Side-chain swaps in a minibinder against a SnoaL-like protein

A lone histidine sat among the many arginines of this site on the target, a SnoaL-like protein from Nocardiopsis. The binder was a three-helix design of 63 residues.

Target sequence: MTTTAESLHLYLTRYPKEMVSAAEDPEAVVDRYFTPDYMFLSDGVAQDRRRLLAHARAVRRKAPETDLEVQETVVEGRRVSARYTVRATINGRRMDTEIYMFGEMADDGRLSRLDQITRVLKRPTE

Starting binder: GESEEEEDERLEELYDKAFEILEELVERLERRSRRNGEEDEDVEYVLKYFNYDFMDFLVDYLE

This is the structural model for those sequences.
Amino acid sequence: MTTTAESLHLYLTRYPKEMVSAAEDPEAVVDRYFTPDYMFLSDGVAQDRRRLLAHARAVRRKAPETDLEVQETVVEGRRVSARYTVRATINGRRMDTEIYMFGEMADDGRLSRLDQITRVLKRPTE
Amino acid sequence: GESEEEEDERLEELYDKAFEILEELVERLERRSRRNGEEDEDVEYVLKYFNYDFMDFLVDYLE
Repeated sequence: MTTTAESLHLYLTRYPKEMVSAAEDPEAVVDRYFTPDYMFLSDGVAQDRRRLLAHARAVRRKAPETDLEVQETVVEGRRVSARYTVRATINGRRMDTEIYMFGEMADDGRLSRLDQITRVLKRPTE
Repeated sequence: GESEEEEDERLEELYDKAFEILEELVERLERRSRRNGEEDEDVEYVLKYFNYDFMDFLVDYLE
């Protein structure tokens, strides 16, 4: 049995990498982390299943390398929040994105609600 | 009508086009910055839009 905090940590550290990996179909990844009727707002735009899958498929063709870093989490009951960073290299370009999220986990550890804002971090000046 | 599979493929192609537009814009701005010998703040500004909200905006615009 996985606690809400453990489920949140798995989402933050594994979902972004699994979603862009060629190892399995993105449908399986979405179903592992989100409930069937999930609601996901990213920067105010709804990420329904079709868009999430289409976006993932397009990203996968760029063969990105990703790494995750979790800065902060808060869990109270099924309500979760986090600040974390997705560090990616796409076509040789480094792109680090900081994400602030609020969500709700279902009893089975999948996200039923997710509302996030994102910020691309400035690359170091040389 | 378009089948469900055809709609999925078209949406995926729109995300591909959106990525290409952003990548080309960034490359063009970077080349201009190197030519001028300046750090290009426009590149940093555009890079913040390699996220879900602007990609979805471009997809909606291209649709």

Every structure and every effect on binding was computed from a model of the interface, and none was measured. Each round made swaps in the template, the best binder up to that point.

Round 1 made E23Q, F50L, Y52R and D56N. Binder Glu23 had contacted target Lys62 and Asn91, and Phe50 target Met95. Binder Tyr52 had touched target Ser42, Gln47 and His55, and Asp56 target Val45, Gln47 and Arg51. The swaps were predicted to leave complex formation about the same and were dropped. The new side chains lost most of those contacts, but binder Asp16 picked up target Lys62, perhaps compensating.

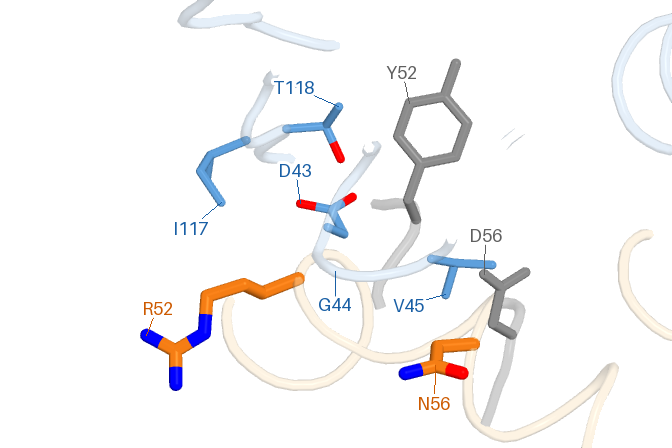
Y52R and D56N near target Asp43, Val45 and Thr118 (blue), with the old binder overlaid on the new pose, old side chains gray and new ones orange. Dashes in these pictures mark polar contacts in a single prediction; some don't hold up in repeat predictions, and the text doesn't count them.

Round 2 made E4D, E27M, E30D and E44Q. In order, these glutamates had paired with target Arg50, grazed Arg93, bridged Arg93 and Arg123, and touched Lys122. This binder was expected to engage less tightly than the template. It could not be placed reliably, though the shorter aspartates may have reached the arginines less well.

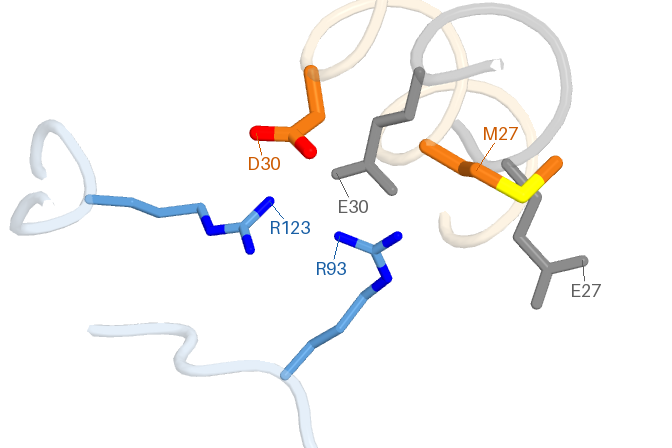
E30D and E27M with target Arg93 and Arg123.

Round 3 made D8E, E12L, E23R and E44G. The first three positions had formed salt bridges with target Arg50, Arg61 and Lys62, respectively, and the fourth had touched target Lys122. The prediction placed the variant far below the template. No dependable complex emerged. Stripping acids from a surface facing so many positive charges was a plausible cause.

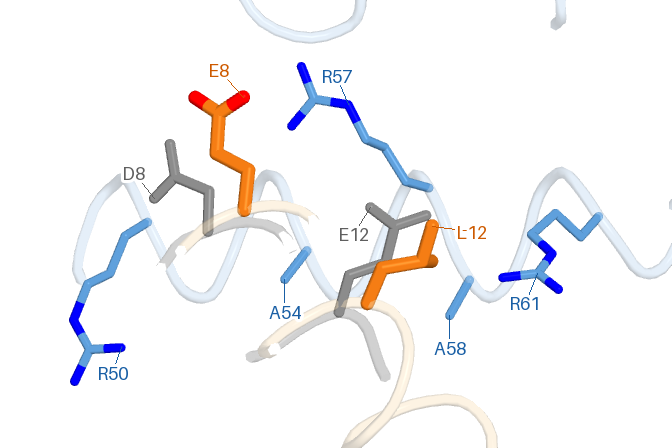
E12L and D8E with target Arg50, Arg57 and Arg61.

Round 4 made E12A, E27K, L47M and D60E. Binder Glu12 and Asp60 had paired with target Arg61 and Arg51, while binder Glu27 and Leu47 had only brushed the patch around target Arg93 and Met95. Predicted affinity was lower than the template's. The binding geometry was uncertain, so no single swap could be blamed.

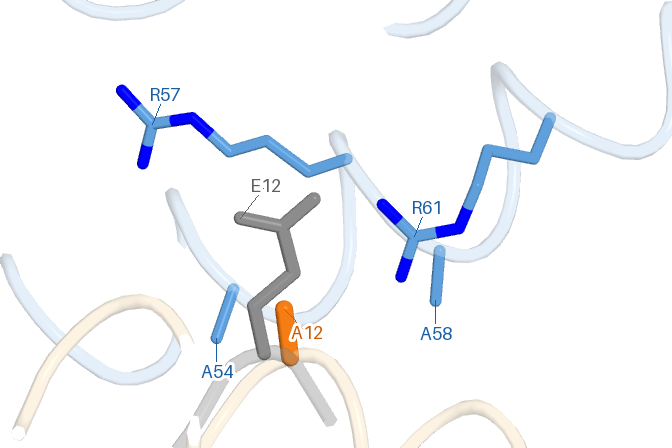
E12A with target Ala54, Arg57 and Arg61.

Round 5 made D16E, E30D, E44K and V59S. In order, the old residues had paired with target Arg61, bridged Arg93 and Arg123, touched Lys122 and grazed Arg51. The modelled complex formed far less readily. Its arrangement was unresolved, although a lysine facing target Lys122 may have added repulsion.

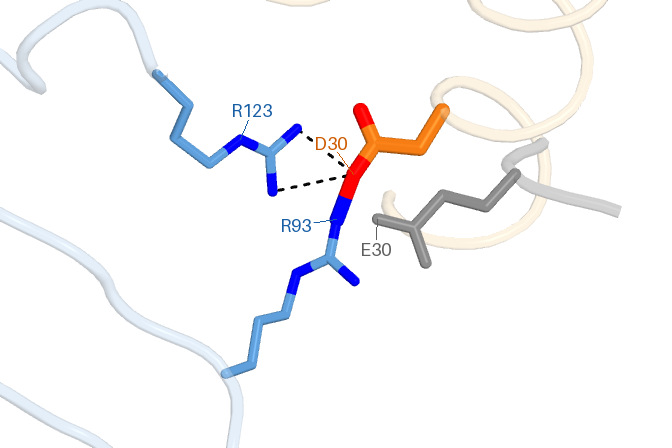
E30D with target Arg93 and Arg123.

Round 6 made Y52I and F54Y in the third helix, still on the starting design. Binder Tyr52 had rested against target Ser42, Gln47 and His55, while binder Phe54 had no lasting partner. The interaction was predicted to be reinforced, and this became the template. Binder Ile52 nestled against target Gln47, Leu52 and His55, and Tyr54 reached target Asp43, though binder Asn51 lost its hydrogen bond to target Thr118. The compact isoleucine may have fitted better, and the added hydroxyl may have suited an acidic neighbor.

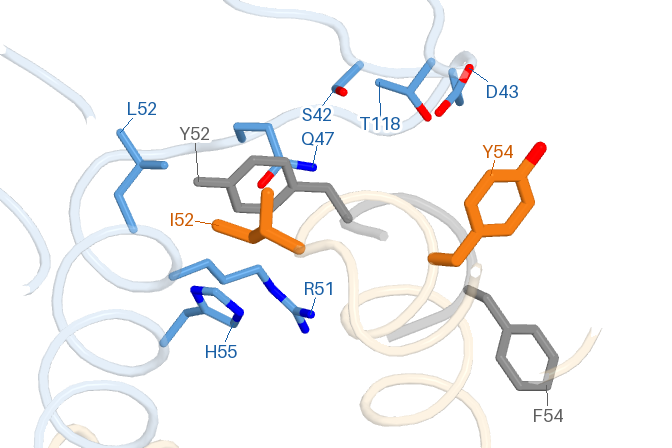
Y52I and F54Y with target Asp43, Gln47, Leu52 and His55.

Round 7 made L11I, E12W, E30D and K48M. Binder Leu11 had lain against target Arg50, Arg51 and Ala54, the glutamates had paired with target Arg61 and Arg93, and Lys48 had touched target Val120. The set was predicted to disfavor complex formation. No trustworthy geometry was available to explain this, and E30D again appeared in a losing set without being isolated.

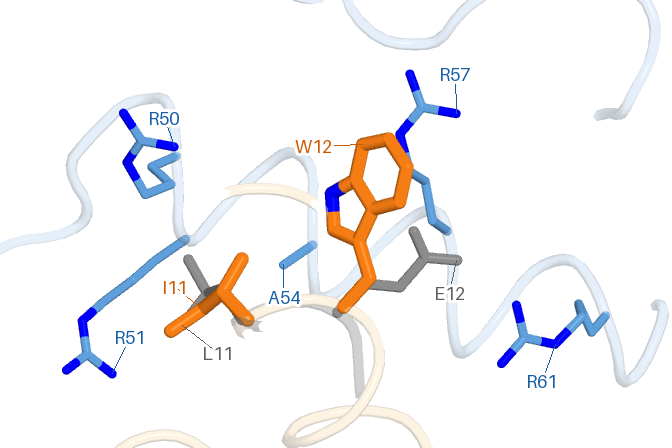
E12W and L11I with target Arg50, Ala54 and Arg61.

Round 8 made L47E and D53G. Binder Leu47 had by now settled on target Met95, and Asp53 against target Ser42 and the like-charged Asp43. This binder was expected to engage far more tightly than the template and replaced it. Binder Glu47 kept target Met95 and added a salt bridge to Arg93, while binder Gly53 made only glancing contact. Binder Asn51 regained target Thr118, and Lys48 left target Val120. The new attraction, the relieved repulsion or both probably lay behind the gain.

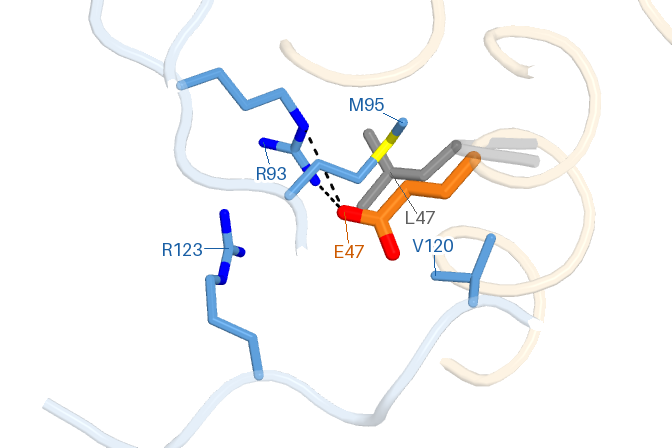
L47E with target Arg93, Met95, Val120 and Arg123.

Round 9 made F19Y. Binder Phe19 had covered target His55, Ala58, Val59 and Lys62. The prediction placed the variant about level with the template, which stayed. The tyrosine hydrogen-bonded to target His55, but binder Glu23 lost its salt bridge to target Lys62, possibly an even trade.

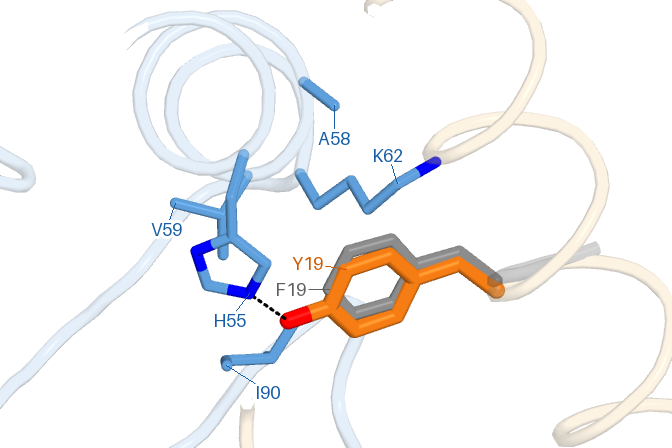
F19Y with target His55, Val59 and Lys62.

Round 10 made Y54F and E63Y. Binder Tyr54 had leaned on target Asp43, and Glu63 had skimmed target Arg51. Computed affinity was far lower than the template's. Neither new ring found a stable partner, and the binder's first helix lost some contacts with target Arg51, Ala58 and Lys62 while gaining others. Removing the Tyr54 hydroxyl from the binder may have mattered, although an acid was removed too.

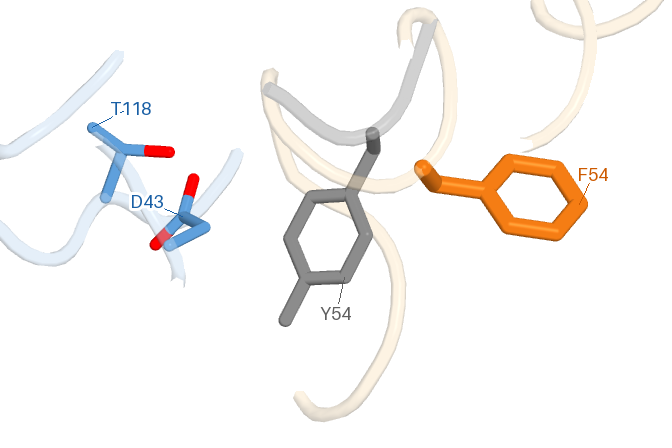
Y54F with target Asp43 and Thr118.

Round 11 made E12Q. Binder Glu12 had touched target Arg57 and paired with Arg61. The modelled complex formed about as readily, and the template was retained. The glutamine traded the salt bridge for a hydrogen bond to the backbone of target Ala54, suggesting that this charge was dispensable.

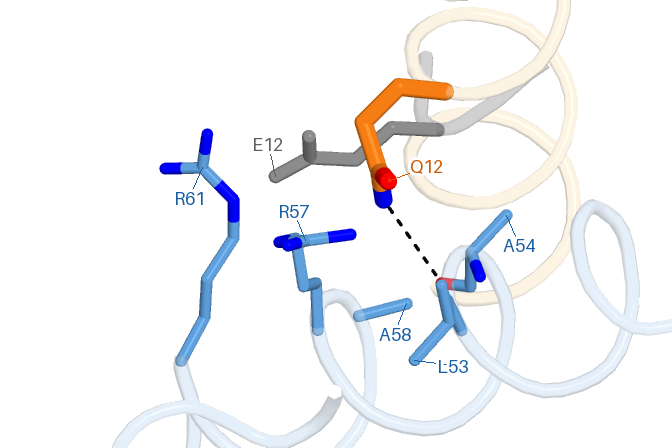
E12Q with target Ala54, Arg57 and Arg61.

Round 12 made E12T, V43Y, I52L and Y54F. Binder Glu12 had paired with target Arg61, Ile52 had touched target Gln47, Leu52 and His55, and Tyr54 target Asp43. Binder Val43 had no regular contact. The interaction was predicted to be severely undermined. Binder Tyr43 hydrogen-bonded to target Arg123, but the new leucine shifted to target Thr118, Phe54 lost target Asp43, and the salt bridges from binder positions 12 and 47 disappeared. A poorly seated third helix was one possible explanation.

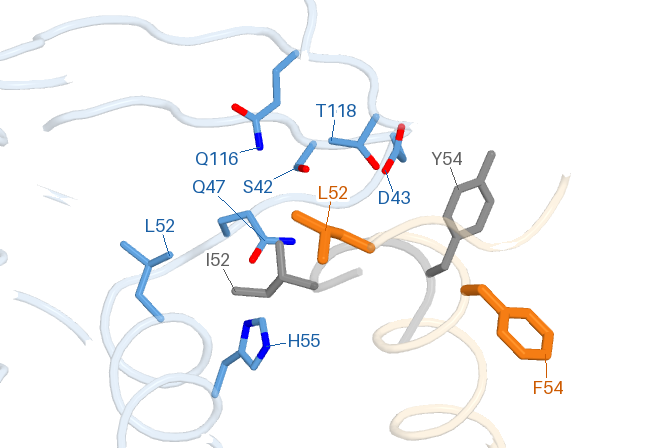
I52L and Y54F with target Asp43, Gln47, His55 and Thr118.

Round 13 made E23D, F50L, G53S and D56W. Binder Glu23 had held target Lys62 and Asn91, and Phe50 target Met95. Binder Gly53 had made faint contact, while Asp56 had engaged target Val45, Gln47 and Arg51. The swaps were predicted to strongly disfavor complex formation. The tryptophan lay against target Phe40, Ser42, Gln47 and His55, but polar bonds from binder positions 23 and 56 were gone. The added bulk apparently did not make up for the losses.

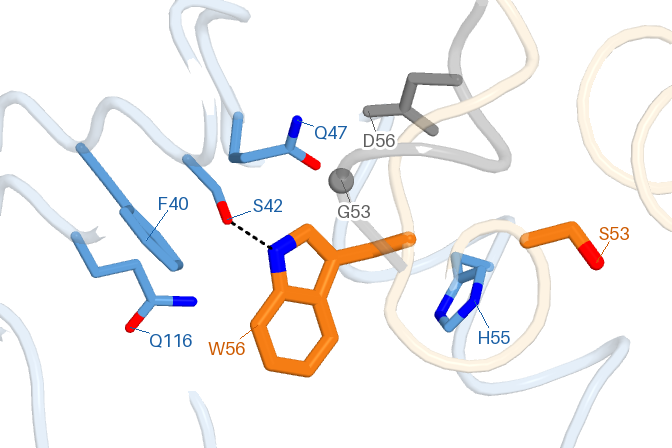
D56W and G53S near target Phe40, Ser42, Gln47 and His55, with the old binder overlaid on the new pose.

Round 14 made D56S. Binder Asp56 had touched target Val45, hydrogen-bonded to Gln47 and paired with Arg51. This binder was expected to engage more tightly and became the template. The serine kept the hydrogen bond and still touched target Arg51, without the salt bridge. A small, neutral polar group may have been easier to bury, but the contacts did not clearly explain the gain.

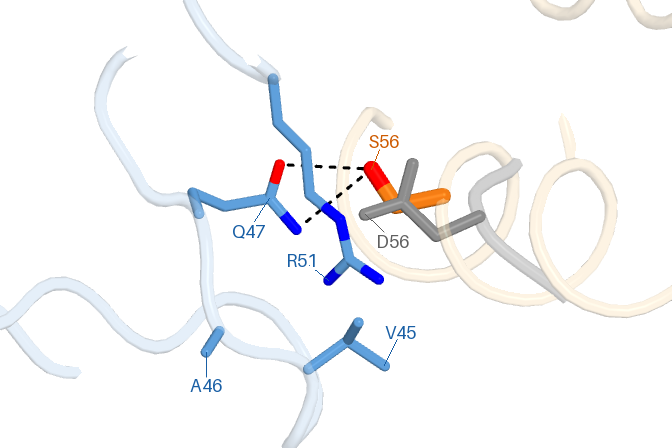
D56S with target Val45, Gln47 and Arg51.

Round 15 made E12Q, E39Y, E47G and D60Q. In order, these acids had paired with target Arg61, with Lys122, with Arg93 and Arg123, and with Arg51. The prediction placed the variant below the template. All those salt bridges vanished, while binder Gln12 again bonded to the backbone of target Ala54. Since E12Q alone had been neutral, the other swaps probably carried the cost.

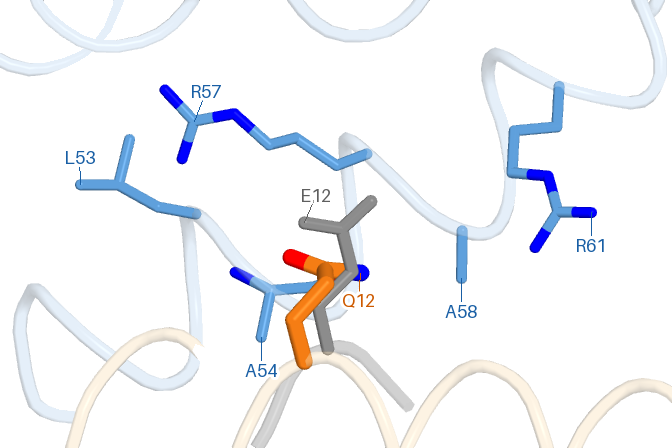
E12Q with target Ala54, Arg57, Ala58 and Arg61.

Round 16 made E7K, D16V, E23Y and F57R. The three acids had paired with target Arg50, Arg61 and Lys62, respectively, and binder Phe57 had grazed target Val45. Predicted affinity was higher, and this became the template. Binder Tyr23 spread across target Lys62, Ile90, Asn91 and Arg93, hydrogen-bonding to the Ile90 backbone. Binder Arg57 bonded to the backbone of target Asp43, Val16 rested on target Ala58 and Arg61, and binder Glu13 took up a salt bridge with that arginine. Together, these contacts probably outweighed the lost charge pairs.

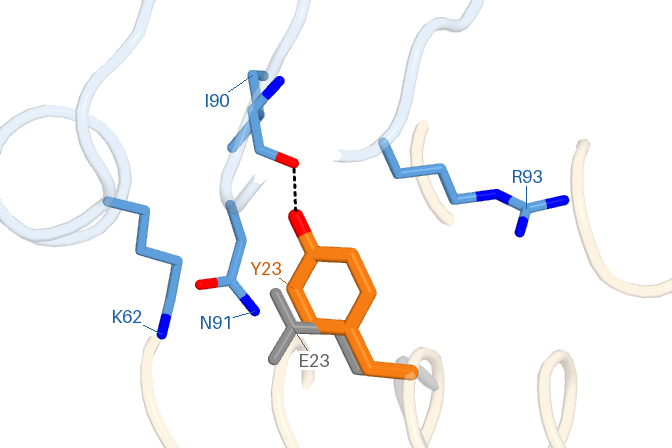
E23Y with target Lys62, Ile90, Asn91 and Arg93.

Round 17 made L11V and E12D. Binder Leu11 had touched target Arg50, Arg51 and Ala54, and Glu12 target Ala54, Arg57 and Arg61. The modelled complex formed about as readily, so the template stayed. The valine reached only target Arg50, while the aspartate moved the salt bridge to target Arg57, perhaps offsetting the reduced packing.

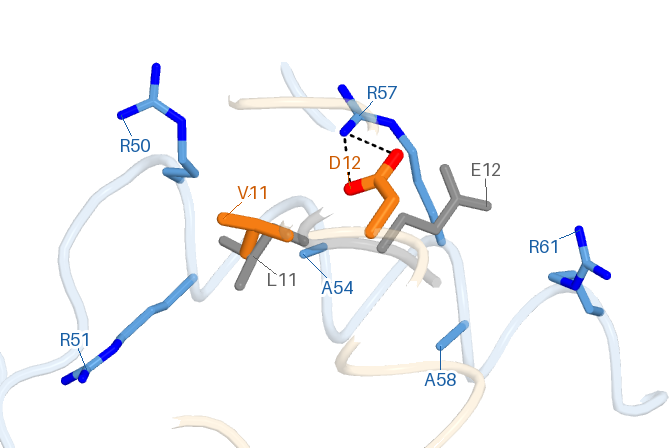
E12D and L11V with target Arg50, Ala54, Arg57 and Arg61.

The best design came from round 16 and was predicted to bind far better than the start. It carried E7K, D16V, E23Y, L47E, Y52I, D53G, F54Y, D56S and F57R.

Final binder: GESEEEKDERLEELYVKAFEILYELVERLERRSRRNGEEDEDVEYVEKYFNIGYMSRLVDYLE

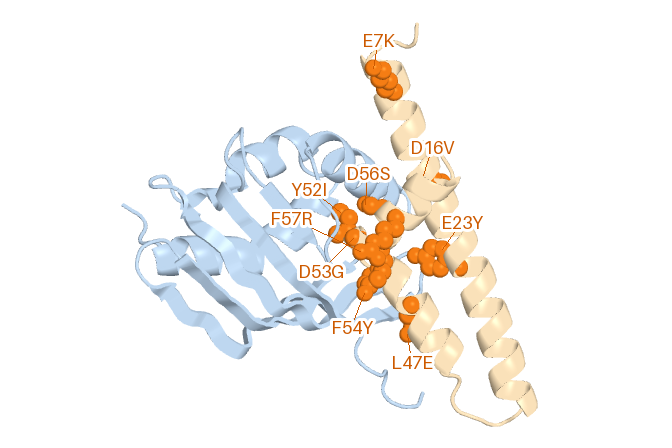
The whole final complex, with the target pale blue, the binder pale orange and side chains changed from the start as orange spheres.

The predictions favored acids facing the target's arginines: binder Glu4 and Asp8 at target Arg50, Glu13 and the more tolerant Glu12 at target Arg61, Glu30 and Glu47 at target Arg93 and Arg123, and Asp60 at target Arg51. Nonpolar or aromatic side chains at binder positions 11, 15, 16 and 19 covered the target helix bearing His55, while binder Phe50 met target Met95 and Asn51 bonded to target Thr118. Also favored in the binder were tyrosines at 23 and 54, isoleucine at 52, glycine at 53, serine at 56 and arginine at 57, though only the serine's benefit was isolated. The predictions argued against an acid beside target Asp43 and, on evidence from combined swaps, against shortening binder Glu30, removing the acids at 47 and 60, losing the hydroxyl at 54 or putting bulk at 56.